# Side-chain replacements in a minibinder against a bacterial DUF4142 protein

The target is a DUF4142 domain-containing protein from bacteria.

Target sequence: MLAGCTTAQYSAPPAPQTAQSPDDLNDLELAHVAYTADNIDIQYAHLALGISENPAVREFAQTMIRDHEAVNAQALALLDKLGAQPQDNFLSRQLTEGSVKIVDELAQLRGEAFDKRYAENELAYHKAVNGLMENSFIPNIENAEVKSLFEAGLEIFKVHEGHAEMMVSALNKGY

Starting minibinder sequence: MKYKEDLDALSKEELIDLYVKYKKELIEKTGNEVYSKMPKIPENDSPEMLKNWIKPIVFLILQ

Here is the predicted structure of the unmutated complex.
Amino acid sequence: MLAGCTTAQYSAPPAPQTAQSPDDLNDLELAHVAYTADNIDIQYAHLALGISENPAVREFAQTMIRDHEAVNAQALALLDKLGAQPQDNFLSRQLTEGSVKIVDELAQLRGEAFDKRYAENELAYHKAVNGLMENSFIPNIENAEVKSLFEAGLEIFKVHEGHAEMMVSALNKGY
Amino acid sequence: MKYKEDLDALSKEELIDLYVKYKKELIEKTGNEVYSKMPKIPENDSPEMLKNWIKPIVFLILQ
């Protein structure tokens, strides 16, 4: 019952609802953005496992689920240890809103059209989020453990970006 | 018809219950165990993300 009251020990105020820059987000909001971004990618990967018959696409999707779930679990465990919780914000909502459109599109595609769209989305998505992590989130994180977690996650997600680029290239060549 | 719930009218708890129900139906209808790997209970997701989980499940069930 009173556990929620004790989480205020490590609490940053939520960004104003009018905040318009990732640079304005505090550590807990950035954790929520990362958690949301991971869940969005996990969702795309589950669509791929349900729809795609291409083994390389399916193997990539399995890797996305494994790695993003592991990072999310570590992030939630760290915040729980700190007596804090992720905080919703404008960027988390923006990412979620964009994902609705992509999920709707992917769910309607089959075969090679699905595979190509999924792969292109994975590449664009990882590029965008990795750029935000490297250039905005990580430089602005105040808590050292949270910053280290983001840095470790970014290293994994850069490998994902490279794999996504290879997958797009392979699908475009028509192996 | 089934699967016509107004998701915007549901509480977070109702969305979680609906997700669990539809995930079970998807697994049962398709026989595809890959769907059992989907989050067991997405308690930390926003209501918007919960709806985003539910909608494609419905689409996949109806395939």
């Amino acid at each position: 019952m009173l556990a929620g009251c004790t989480t205020a020990q490590y609490s940053a105020p939520p960004a104003p609802q009018t905040a318009q820059s990732p640079d304005d987000l505090n550590d807990l909001e950035l954790a929520h953005v990362a958690y949301t971004a991971d869940n969005i990618d996990i969702q795309y990967a589950h669509l791929a496992l349900g729809i795609s018959e291409n083994p390389a696409v399916r193997e990539f999707a399995q890797t996305m689920i494994r790695d993003h779930e592991a990072v999310n679990a570590q992030a939630l465990a760290l915040l729980d240890k700190l007596g804090a919780q992720p905080q919703d914000n404008f960027l988390s909502r923006q990412l979620t809103e964009g994902s609705v459109k992509i999920v709707d599109e992917l769910a309607q595609l089959r075969g090679e059209a699905f595979d190509k769209r999924y792969a292109e989305n994975e590449l664009a998505y990882h590029k965008a989020v990795n750029g935000l992590m490297e250039n905005s989130f990580i430089p602005n994180i105040e808590n050292a453990e949270v910053k280290s977690l983001f840095e470790a996650g970014l290293e994994i997600f850069k490998v994902h970006e490279g794999h996504a680029e290879m997958m797009v290239s392979a699908l475009n060549k028509g192996y | 018809m089934k699967y016509k719930e107004d998701l915007d009218a549901l509480s977070k708890e109702e969305l979680i219950d609906l997700y669990v129900k539809y995930k079970k139906e998807l697994i049962e209808k398709t026989g595809n165990e890959v769907y059992s790997k989907m989050p067991k209970i997405p308690e930390n997701d926003s209501p918007e993300m919960l709806k985003n989980w539910i909608k494609p499940i419905v689409f996949l069930i109806l395939q």

All structures and binding effects described here are computed predictions, and none has been measured.

## 1. V34I

The first candidate adds a methylene group to Val34, which lies in the binder's second helix and rests against target Leu49. Carrying V34I, the binder is predicted to attach less firmly. It cannot be placed reliably on the target, so the contacts offer no explanation, and the starting sequence remains the working design.

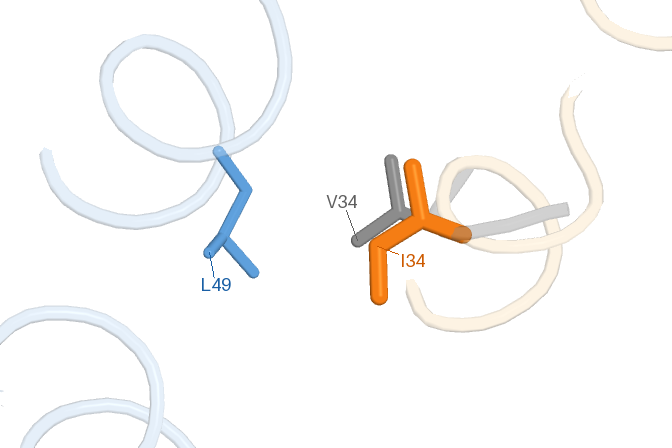
V34I overlaid on the earlier pose, with the old side chain in gray, the new one in orange and target Leu49 in blue. Throughout, dashed lines are the polar contacts of just the one model drawn; only those that persist from model to model count as bonds in the text.

## 2. M38S

Met38, in the binder loop after the second helix, lies against target His46. The expected effect of M38S on affinity is detrimental. No dependable complex emerges, perhaps because a short, polar serine cannot cover the histidine ring as methionine does.

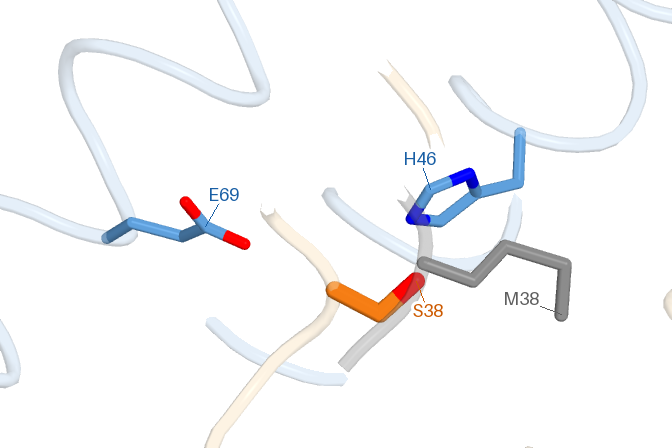
M38S beside target His46 and Glu69.

## 3. I41H

Ile41, in the same binder loop, has no consistent contact with the target. With I41H, predicted affinity improves over the working design.

His41 touches target Leu76, and its backbone hydrogen-bonds to target Tyr35. Binder Tyr35, Lys37 and Pro39 gain contacts with target His46, Ile65 and Asn39, respectively, while binder Trp53 loses His46. Histidine may therefore help seat the whole loop. I41H is carried forward.

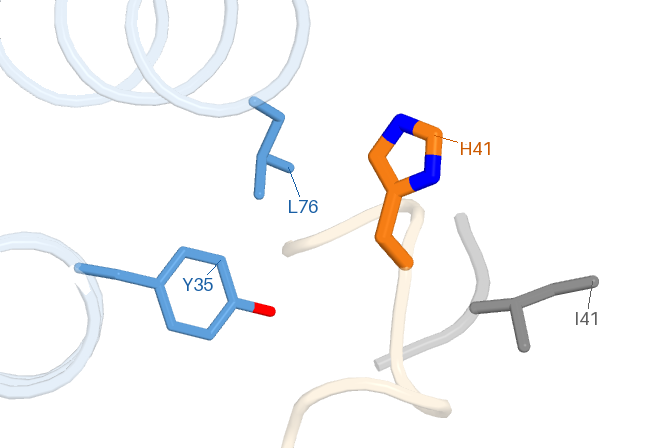
I41H near target Tyr35 and Leu76, with the old binder overlaid on the new pose.

## 4. D45Y

Binder loop residue Asp45 lies against target Tyr35 and hydrogen-bonds to it. Swapping in D45Y is predicted to leave a far weaker binder. The candidate finds no reliable binding position, and the bulky ring probably cannot reproduce the short carboxylate's hydrogen bond.

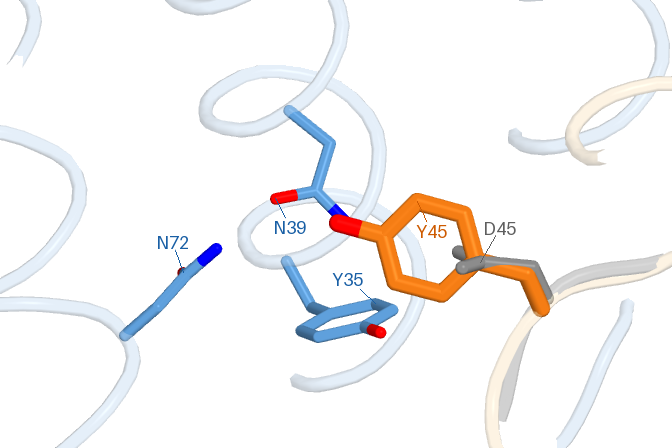
D45Y overlaid on the earlier pose, with target Tyr35, Asn39 and Asn72.

## 5. D45I

This replacement exchanges the same aspartate, the partner of target Tyr35, for a branched hydrocarbon. In the model, D45I strongly disfavors binding. The complex is again uncertain, plausibly because isoleucine's side chain cannot accept a hydrogen bond.

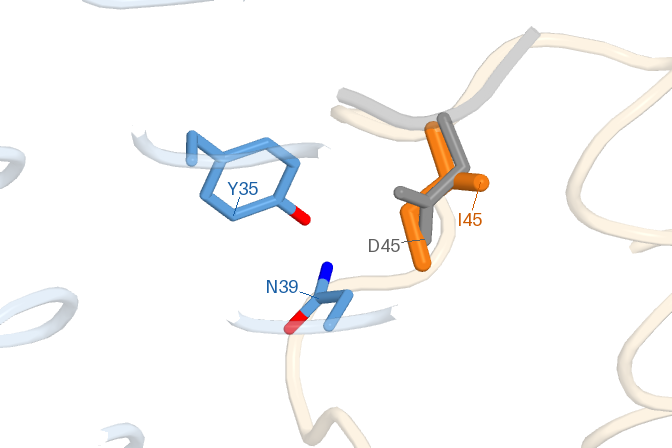
D45I overlaid on the earlier pose, with target Tyr35 and Asn39.

## 6. N44R

Binder loop residue Asn44 touches target Tyr35 and Pro86, and its backbone hydrogen-bonds to target His32. Carrying N44R, the binder is expected to attach less firmly.

Arg44 instead touches target Leu76 and forms a salt bridge with target Asp80, while binder Lys37 gains contact with target Glu69. These additions apparently fail to repay the loss of the original contacts, and Asn44 stays.

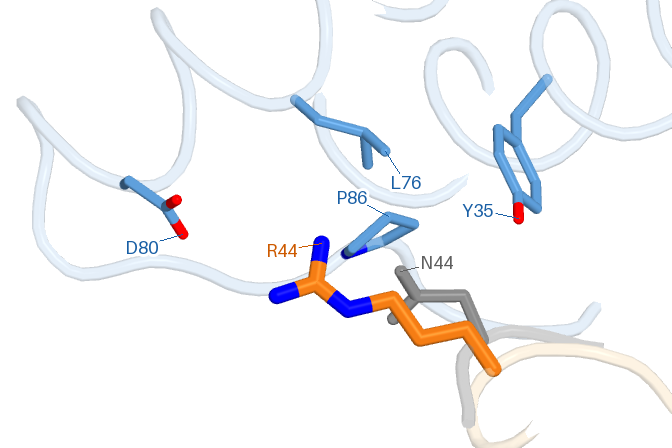
N44R among target Tyr35, Leu76, Asp80 and Pro86.

## 7. N52Q

Asn52, in the binder's third helix, hydrogen-bonds to target Gln43 through both backbone and side chain. It also bonds to target Ser99 and touches Val100. The predicted effect of N52Q on affinity is strongly beneficial.

Gln52 gives up the Gln43 bonds, but bonds to both the side chain and backbone of Ser99 and lies against target Thr96 and Val100. The extra methylene may bring the amide into better reach of this helix. Elsewhere, binder Lys37 forms a salt bridge with target Glu69, and binder Met38 and Pro39 meet target Gln43. Binder Met49 loses target Asn39 and Ile40, and binder Trp53 loses target Ile42. N52Q joins I41H in the working design.

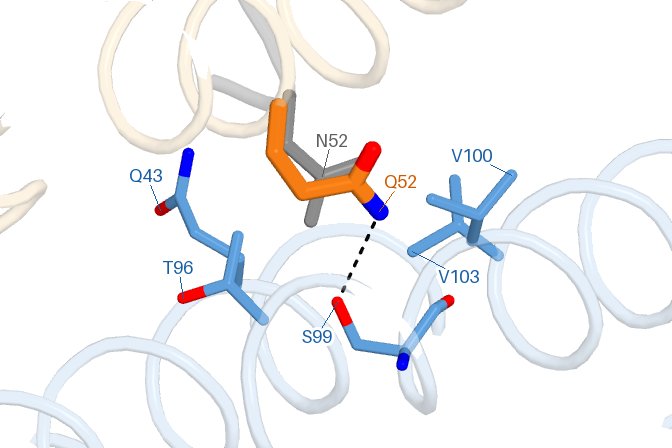
N52Q with target Gln43, Thr96, Ser99, Val100 and Val103.

## 8. Q63E

The binder's terminal Gln63 hydrogen-bonds to the backbone of target Gly50. With Q63E, computed affinity falls far below that of the working design. No trustworthy placement results. Glutamate has a similar shape but lacks the amide donor, which a bond to a backbone carbonyl would require.

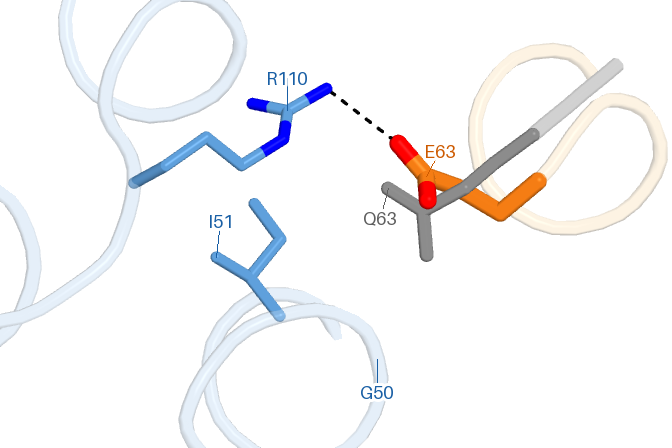
Q63E near target Gly50, Ile51 and Arg110.

## 9. D45L

In the current working design, binder Asp45 still touches and hydrogen-bonds to target Tyr35. Swapping in D45L is expected to give a much weaker binder.

Leu45 only grazes target Tyr35 and Asn39, and the binder shifts. Its Val34 loses a backbone hydrogen bond to target His46 and contact with target Leu49, and its own Tyr35 also leaves His46. Because leucine roughly resembles aspartate in shape, the missing polar group is the likely cause.

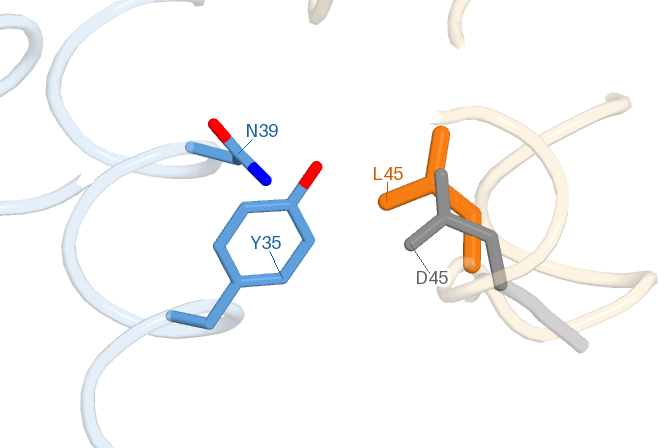
D45L beside target Tyr35 and Asn39.

## 10. K55L

Lys55, in the binder's third helix, forms a salt bridge with target Asp104. K55L is predicted to disfavor binding strongly. The binding arrangement becomes uncertain, probably because leucine leaves the aspartate without its charged partner.

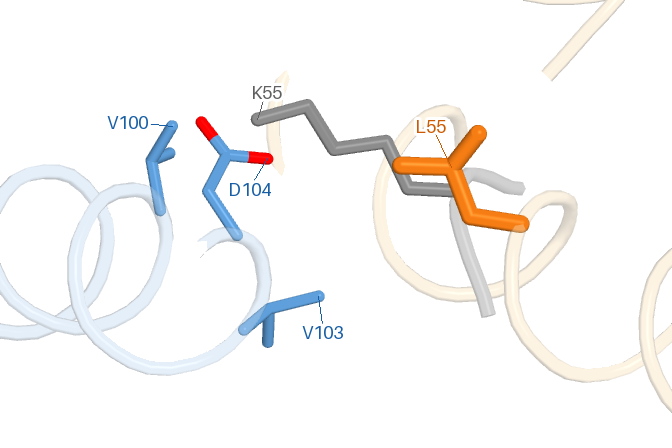
K55L with target Val100, Val103 and Asp104.

## 11. H41L

Binder His41 rests against target Tyr35 and Leu76, with its backbone bonded to the tyrosine. Carrying H41L, the binder is modelled as attaching far less firmly, and it has no well-defined position. Both leucine and isoleucine trail histidine here, suggesting that its flat ring or polarity matters more than hydrophobic bulk.

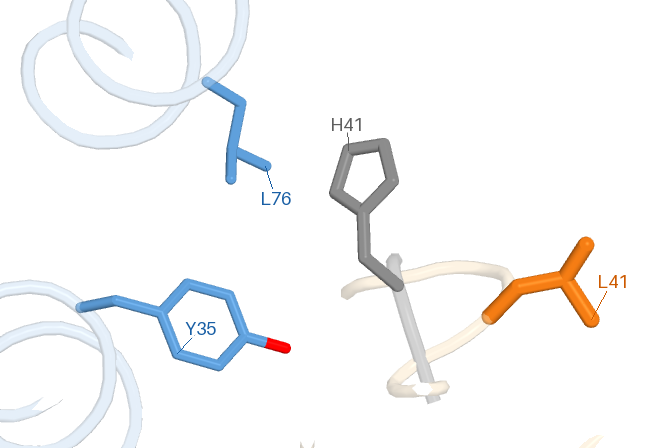
H41L overlaid on the earlier pose, with target Tyr35 and Leu76.

## 12. K37V

Lys37, at the end of the binder's second helix, touches target Ile65 and pairs with target Glu69. The computed effect of K37V on affinity is severely detrimental. No reliable complex is obtained, and valine presumably lacks the reach and charge to serve both partners.

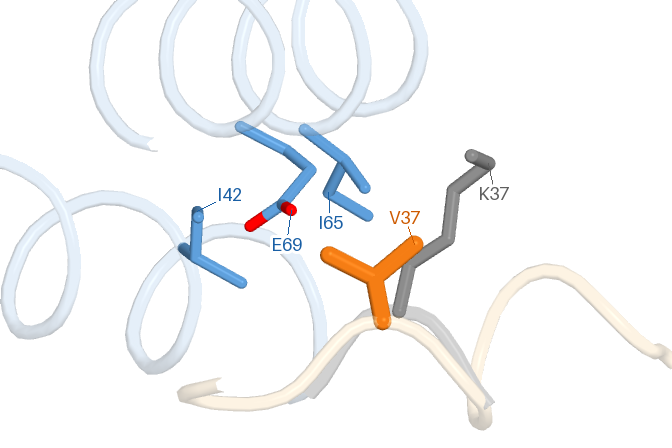
K37V near target Ile42, Ile65 and Glu69.

## 13. K37P

Here proline replaces the same lysine facing target Ile65 and Glu69. With K37P, predicted affinity is greatly diminished relative to the working design. Placement is again doubtful. Proline also removes the long, charged side chain and may additionally distort the helix.

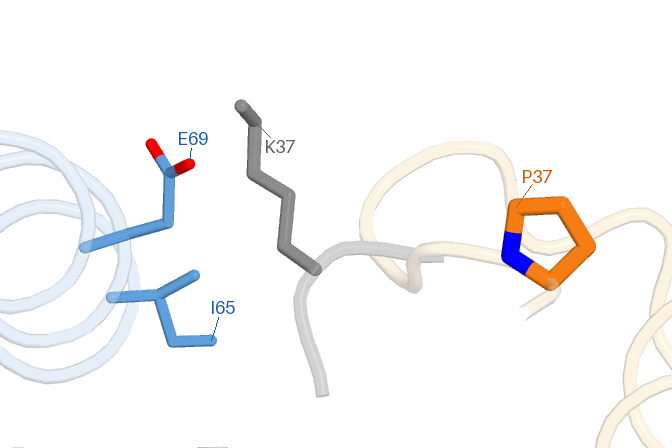
K37P overlaid on the earlier pose, with target Ile65 and Glu69.

## 14. S46Y

Binder loop residue Ser46 makes only glancing contact with target Asp88. Swapping in S46Y is predicted to leave a far weaker binder, with no settled position on the target. So slight a contact does not explain this, although tyrosine might crowd the interface or alter the loop.

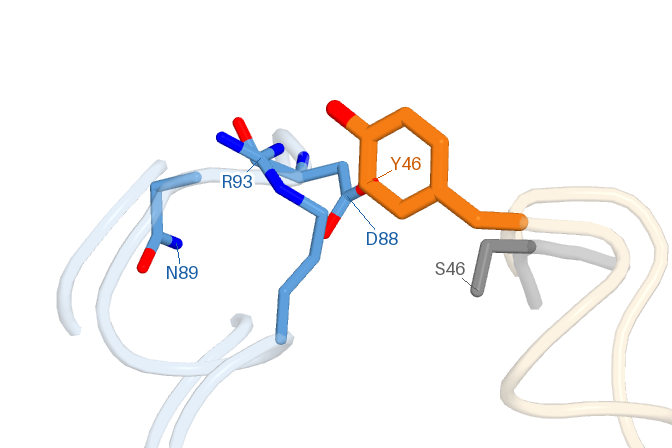
S46Y overlaid on the earlier pose, with target Asp88, Asn89 and Arg93.

## 15. D45Y

Tyrosine again replaces the binder aspartate bonded to target Tyr35, this time with Gln52 present. D45Y strongly disfavors modelled binding here too. The complex remains ill-defined, suggesting that the gain in the third helix cannot compensate for losing Asp45.

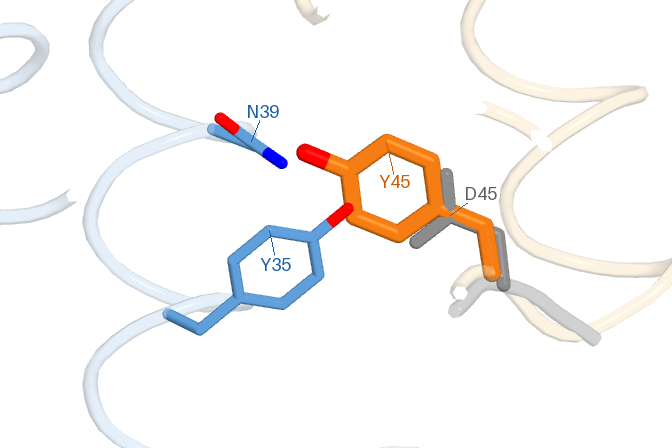
D45Y overlaid on the earlier pose, beside target Tyr35 and Asn39.

## 16. P56I

Pro56 sits within the binder's third helix, against target Leu47. Carrying P56I, the binder is predicted to attach more firmly.

Ile56 contacts target Gln43 and Val103 instead. It may fill this space better while restoring the helix's backbone hydrogen-bond donor. Binder Asp45 gains a hydrogen bond to target Asn39, while binder Met38 leaves target Gln43. Binder Val34 trades its backbone bond to target His46 for simple contact, as binder Lys37 does its salt bridge with target Glu69. P56I is kept.

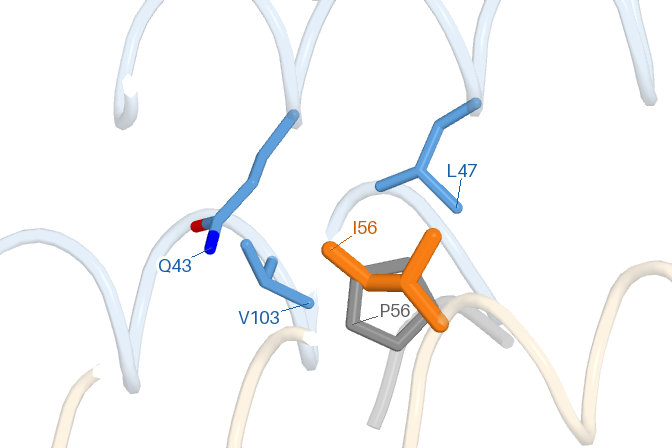
P56I with target Gln43, Leu47 and Val103.

## What the target wants from a binder

The best design overall is I41H+N52Q+P56I, which has a confidently modelled interface and far better predicted binding than the start.

Final sequence: MKYKEDLDALSKEELIDLYVKYKKELIEKTGNEVYSKMPKHPENDSPEMLKQWIKIIVFLILQ

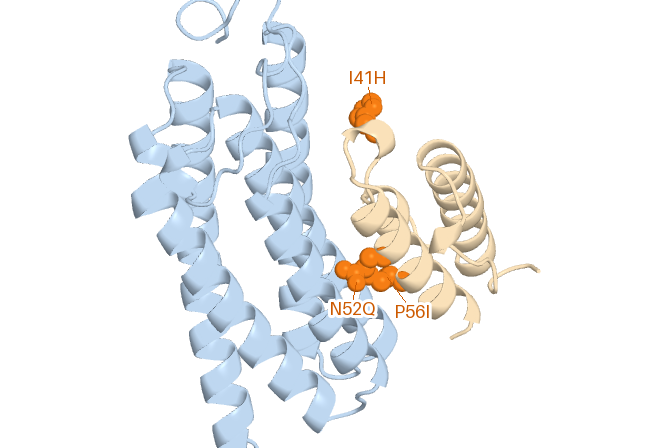
The final complex, with the target in pale blue, the binder in pale orange and the side chains of I41H+N52Q+P56I as orange spheres.

In the binder's loop, the predictions favor polar residues of particular shapes: histidine at 41 against target Leu76, asparagine at 44 against target Tyr35 and Pro86, and aspartate at 45 bonding to target Tyr35 and Asn39.

In the third helix, they favor glutamine at 52, which bonds to target Ser99 and, in the final model, Gln43. They also favor lysine at 55 opposite target Asp104 and isoleucine at 56 against target Val103. Binder Met49, Trp53 and Phe59 supply broad hydrophobic contact, although none was varied.

Elsewhere, the preferred binder residues are Val34 and Met38 against target His46, a long Lys37 reaching target Ile65 and Glu69, and a neutral amide at 63 for the backbone of target Gly50. In the final model, the salt bridge to Glu69 comes from the untested binder Lys40.

The predictions argue against aliphatic residues at 41, hydrophobic or aromatic residues at 45, arginine at 44, tyrosine at 46, glutamate at 63, and nonpolar substitutes for the lysines at 37 and 55.